# Changes to an antibody Fv against ribosomal protein eL20

The target was large ribosomal subunit protein eL20 from Methanomethylophilaceae: MKAFRITGTYANPRKRQDFSIEMSGIDEVAVREKALSTLGSKHKLKRREIEIESIVEVPRDQVQSHVVQYEIGE

The starting antibody, numbered sequentially along VH and along VL, was: VH: EVQLQQSGPELVKPGASVKVSCKASGYTLTSFGLYWVKQNHGESLEWIAYINLDTGRAFYNQKFQGKATVTLDKSSSTAFMHLNSLTSEDSAVYYCARAYSNYWFWGQGTLVTVSA VL: QAVVTQESALTTSPGETVTLTCRSSTGDLKGSGSVNWVQEKPDHLFSGLIGVGNKREPGVPARFSGSLTGDKAVLTITGAQTEDEAIYFCALRRSRRLVFGGGTKLTVL

All structures and binding outcomes here were predicted by computer, not measured.

1. Swapping VH Leu29 to Phe, VH Tyr50 to Phe, VH Asn52 to Glu and VL Val52 to Ile gave a far weaker predicted binder. The variant could not be placed reliably on the target. VH Asn52 had sat beside target Glu51 and Glu53, so another acid there may have been repelled, though no change was tested alone. The parent sequence stayed.

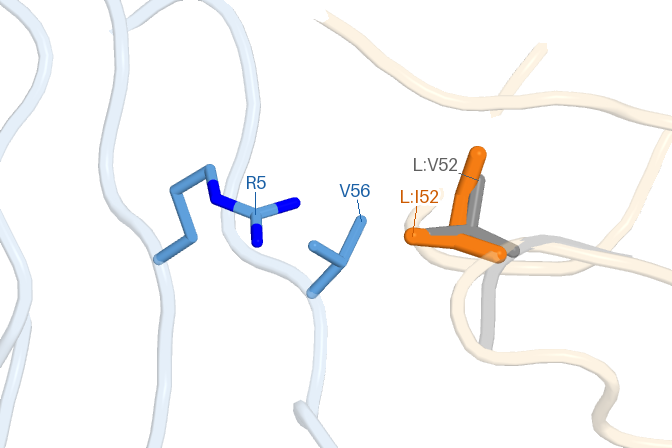
VL Val52 to Ile is overlaid on the parent complex near target Arg5 and Val56, with the old side chain gray, the new one orange and target residues blue. In every panel, a dashed line is a polar contact in that particular model; the description keeps to bonds found in a majority of the models.

2. VL Ser34 to Asp was predicted to be favorable. In CDR-L1, the serine had only grazed target Arg5, whereas the aspartate formed a salt bridge with it, the likely source of the gain. VL Arg93 also acquired a hydrogen bond to target Ser54. This became the parent sequence.

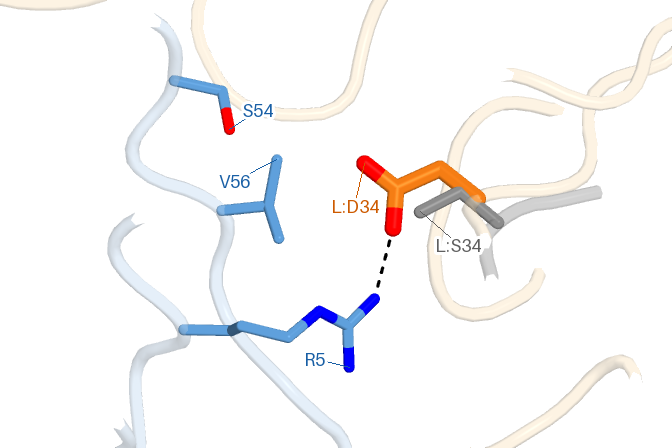
VL Ser34 to Asp is shown with target Arg5, Ser54 and Val56.

3. The variant with VL Gly33 to Arg and VL Gly53 to Glu bound far less tightly than its parent in the model. VL Glu53 formed a salt bridge with target Arg5, but VL Arg33 pressed a like charge against that same residue. Repulsion may have contributed, as may lost hydrogen bonds to target Glu28 and Ser54. The variant was dropped.

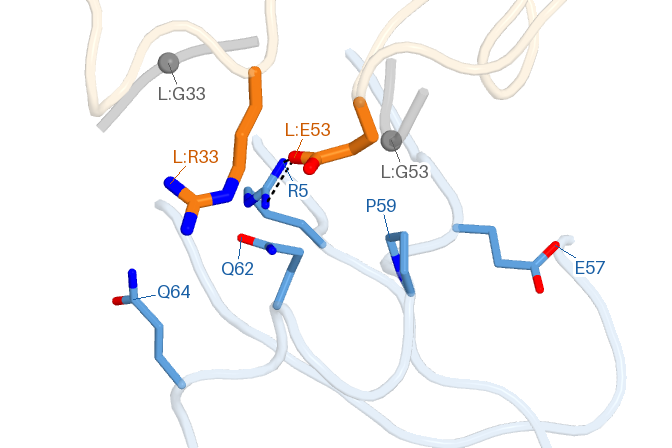
VL Gly53 to Glu and VL Gly33 to Arg are shown with target Arg5, Pro59 and Gln62.

4. With VH Ala99 to Arg, predicted binding ranked alongside the parent's. Unlike alanine, the long CDR-H3 arginine reached the target, hydrogen bonding to Ser54 and resting against Val56. Meanwhile VL Arg93 shifted its bond from target Ser54 to Thr7. The added contacts brought no clear gain, and the parent stayed.

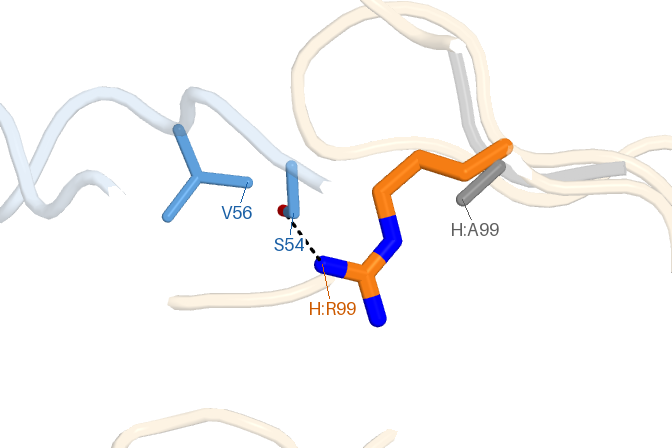
VH Ala99 to Arg is shown with target Ser54 and Val56.

5. Combining VH Tyr50 to Val, VL Gly31 to Leu, VL Asp34 to Gln and VL Arg96 to Gln was expected to weaken binding greatly. The neutral glutamines still touched the target but gave up salt bridges to its Arg5, Asp18 and Glu53, and valine lost the tyrosine's contact with target Glu53. Lost charge pairing was a plausible cause, and nothing was kept.

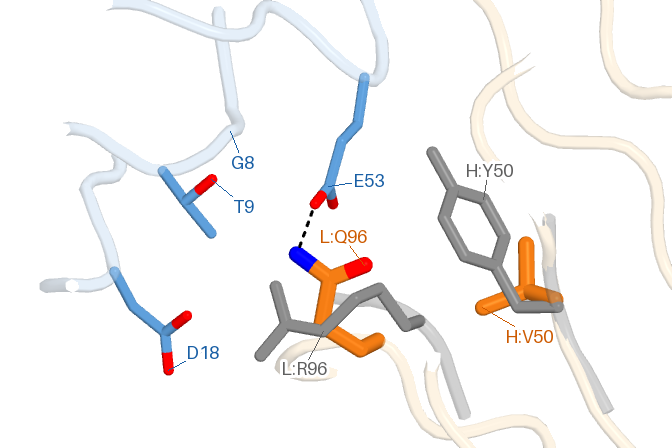
VL Arg96 to Gln and VH Tyr50 to Val are shown with target Thr9, Asp18 and Glu53.

6. Swapping VH Phe32 to Pro, VH Gly33 to Ala, VH Ala99 to Arg and VL Gly53 to Glu produced a stronger predicted binder. The phenylalanine had lain against target Arg32; the proline met target Glu53 instead, while VH Leu29 and Thr30 settled onto the helix bearing Arg32, suggesting a better-fitting CDR-H1. VH Arg99 bonded to target Ser54, and VL Glu53 paired with target Arg5. Credit could not be divided, and all four entered the parent sequence.

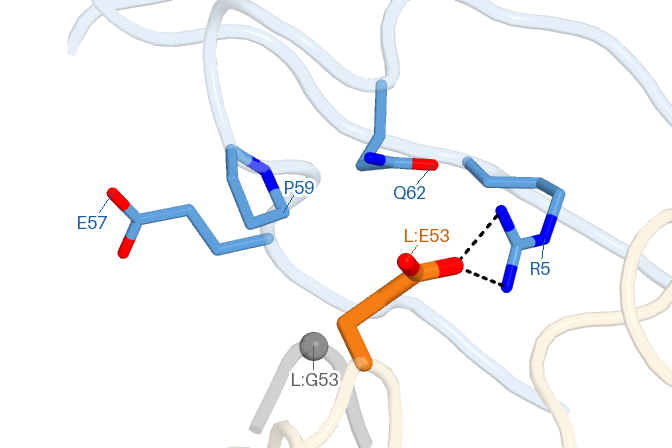
VL Gly53 to Glu is shown with target Arg5, Glu57, Pro59 and Gln62.

7. VH Leu34 to Met had essentially no predicted effect. Neither hydrophobic side chain made lasting contact with the target, which probably explained the indifference. Leucine stayed.

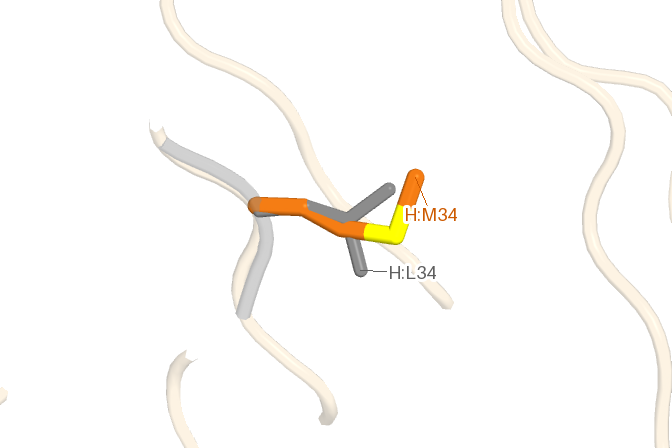
VH Leu34 to Met is shown, with no target residue near enough to draw.

8. The VL Arg93 to Pro variant bound far less tightly than the parent sequence in the model. The CDR-L3 hydrogen bond to target Thr7 disappeared, as did the one from VH Arg99 to target Ser54. Proline has no hydrogen bond donor and restricts the backbone, so it may also have disturbed its neighbors. It was discarded.

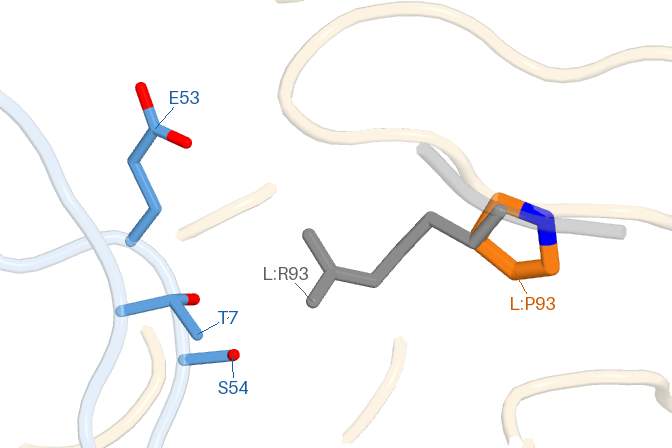
VL Arg93 to Pro is shown with target Thr7, Glu53 and Ser54.

9. With VL Gly33 to Arg and VL Arg93 to Pro, predicted binding ranked far below the parent's. The same bonds to target Thr7 and Ser54 were lost, and a new contact between VL Arg33 and target Gln62 evidently did not compensate. Neither change was kept.

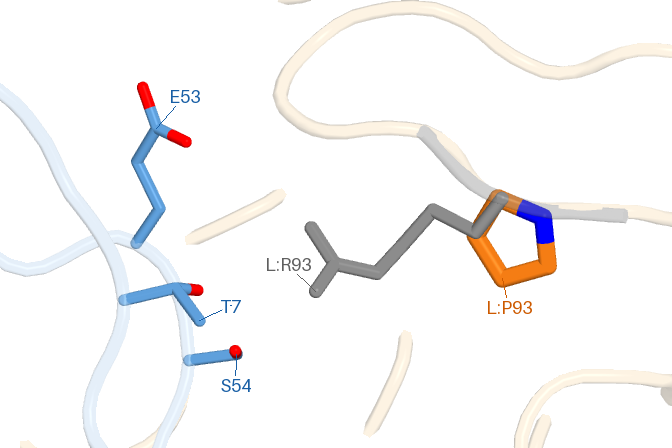
VL Arg93 to Pro is shown in this double variant with target Thr7, Glu53 and Ser54.

10. The VL Leu29 to Val variant was expected to bind about as well as its parent. This CDR-L1 position had no persistent target contact before or after, so a shorter side chain apparently cost nothing. The parent stayed.

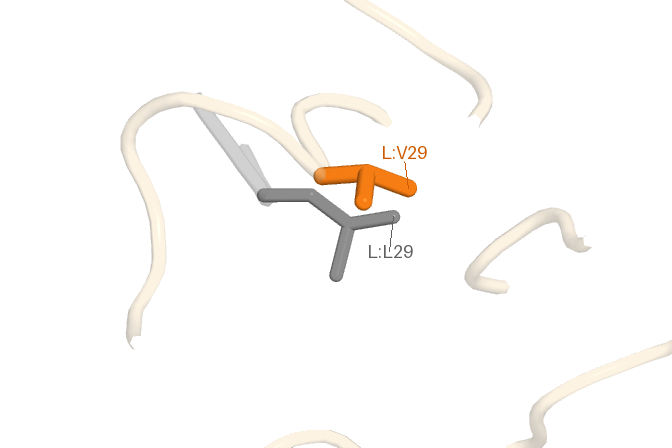
VL Leu29 to Val is shown, with no target residue within drawing range.

11. Swapping VH Tyr27 to Asn together with VL Leu29 to Val made a stronger predicted binder. The tyrosine had not engaged the target, and the asparagine only brushed its Val29. However, the VH Leu29 backbone gained a hydrogen bond to target Arg32, and VL Lys55 again lay against target Glu57. Since the valine alone had been neutral, the asparagine probably mattered, perhaps by letting CDR-H1 settle, though a joint effect remained possible. Both joined the parent sequence.

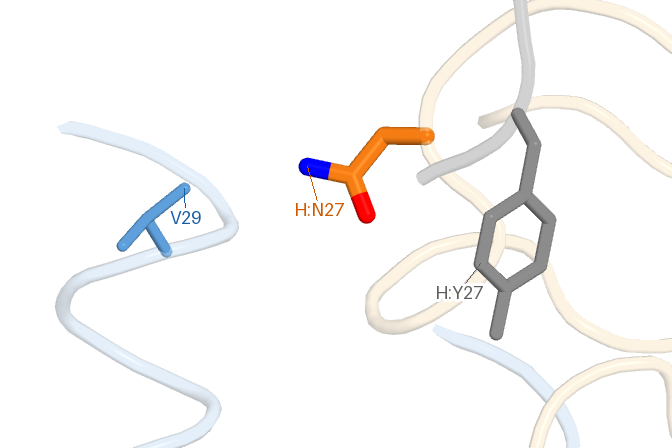
VH Tyr27 to Asn is shown with target Val29.

12. VL Gly33 to Arg, on its own, was predicted to be neutral. Where glycine had made no lasting contact, the new residue bonded through its backbone to target Arg5 and also to the backbone of target Gln62, perhaps offsetting repulsion from Arg5. The pairing of VL Arg33 and Glu53, costly in variant 3, was thus tolerated in this background. Glycine stayed.

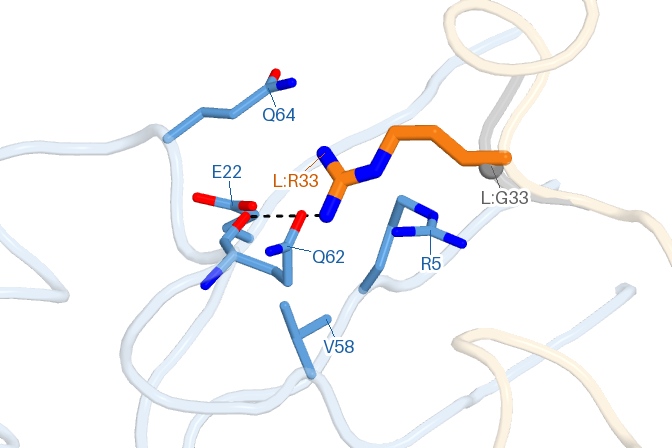
VL Gly33 to Arg is shown with target Arg5, Glu22 and Gln62.

13. The variant carrying VH Pro32 to Leu, VH Arg99 to Ala, VL Glu53 to Asn and VL Lys55 to Ile was computed to bind far less tightly than its parent. CDR-L2 lost its salt bridges to target Arg5 and Glu57, the bond to target Ser54 vanished, and CDR-H1 loosened from target Arg32 and Glu53. Any of these could have contributed, and the set was dropped.

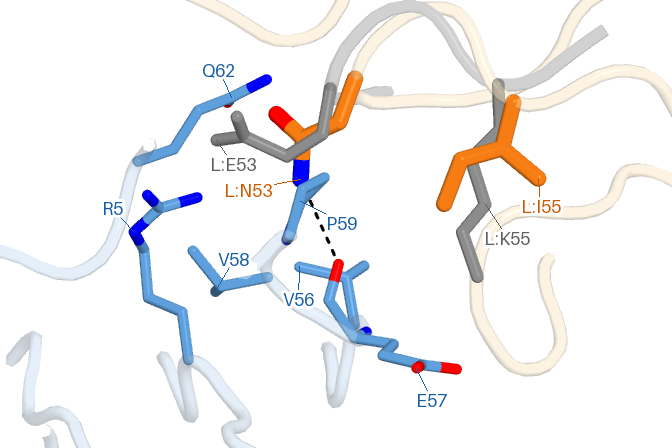
VL Glu53 to Asn and VL Lys55 to Ile are shown with target Arg5, Glu57 and Pro59.

14. With VH Leu29 to Ser and VL Arg93 to Pro, predicted binding ranked below the parent's. Serine preserved the leucine's contacts with target Arg32. Proline removed the arginine's by now faint contacts with target Thr7, Glu53 and Ser54, and VL Lys55 eased away from target Glu57. Variant 8 made proline the likelier cause, and the parent stayed.

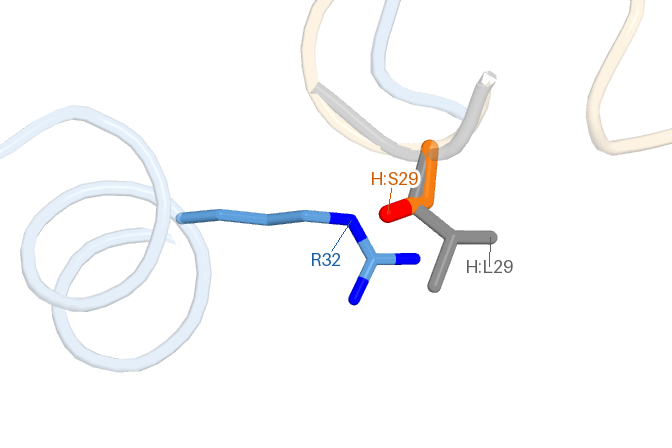
VH Leu29 to Ser is shown with target Arg32.

15. The VL Arg96 to His variant was expected to bind less tightly than the parent sequence. Arginine had formed salt bridges with target Asp18 and Glu53, which the shorter, mostly uncharged histidine scarcely reached. New hydrogen bonds elsewhere apparently could not make up for this and for lost contacts with target Glu51 and Glu57. Arginine stayed.

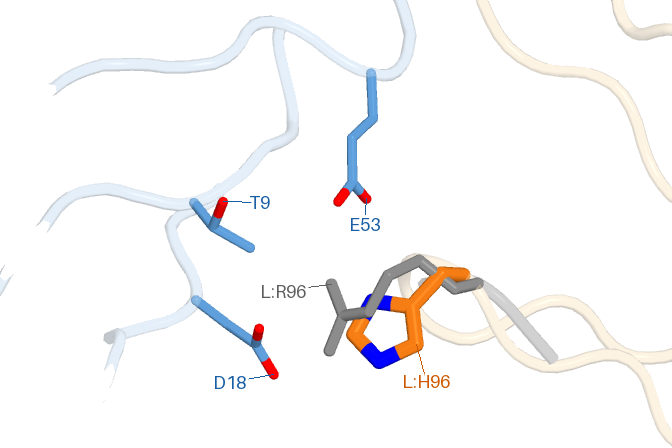
VL Arg96 to His is shown with target Thr9, Asp18 and Glu53.

16. Swapping VH Ser101 to Asp and VL Lys30 to Arg left a far weaker predicted binder, with no dependable placement on the target. The serine had hydrogen bonded to target Glu28, so an aspartate may have set acid against acid. The lysine had only skimmed target Gln62, but its replacement could not be cleared of blame. Neither was kept.

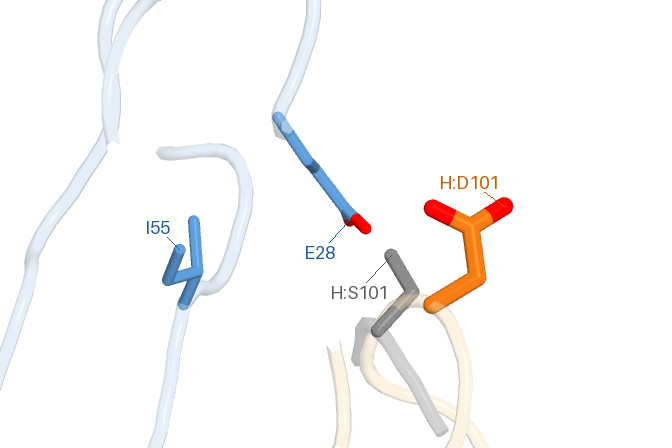
VH Ser101 to Asp is overlaid on the parent complex near target Glu28 and Ile55.

Variant 11 was the best overall, with far better predicted binding than the start and a confidently modelled interface. It carried VH Asn27, Pro32, Ala33 and Arg99, and VL Val29, Asp34 and Glu53.

Its sequence was: VH: EVQLQQSGPELVKPGASVKVSCKASGNTLTSPALYWVKQNHGESLEWIAYINLDTGRAFYNQKFQGKATVTLDKSSSTAFMHLNSLTSEDSAVYYCARRYSNYWFWGQGTLVTVSA VL: QAVVTQESALTTSPGETVTLTCRSSTGDVKGSGDVNWVQEKPDHLFSGLIGVENKREPGVPARFSGSLTGDKAVLTITGAQTEDEAIYFCALRRSRRLVFGGGTKLTVL

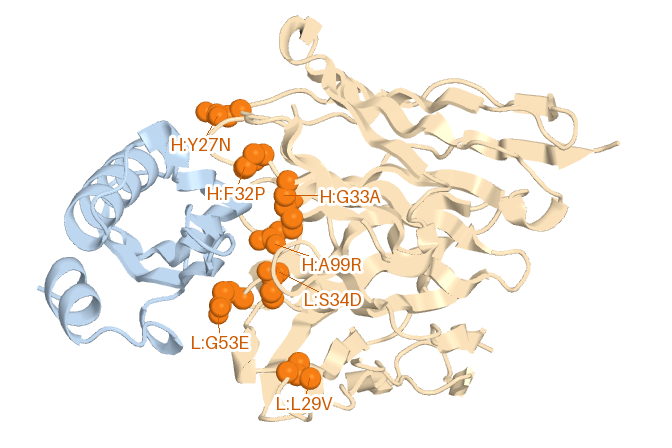
The final complex is shown with the target pale blue, the binder pale orange and side chains that differ from the start as orange spheres.

So what did this target want? The predictions favored matching its charges. Near target Arg5, that meant acids: VL Asp34, which helped alone, and VL Glu53, which arrived in a group. The target's acids were met by long basic side chains, with VL Arg96 facing Asp18 and Glu53, VL Lys55 facing Glu57, and VH Arg57 facing Glu51.

Around these, the favored design set VH Leu29, Thr30 and Asp54 against the target helix, VH Pro32 and Tyr50 against target Glu53, and VL Val52 and VH Asn102 against target Val56. Neutral polar groups at VH Asn52, Thr55 and Ser101 hydrogen bonded to target acids, and VH Arg99 reached target Ser54.

The predictions disfavored proline at VL position 93 and giving up the salt bridges of VL Arg96. Less certainly, because those changes came in groups, they argued against neutralizing CDR-L2 or placing acids at VH positions 52 and 101, beside the target's own glutamates.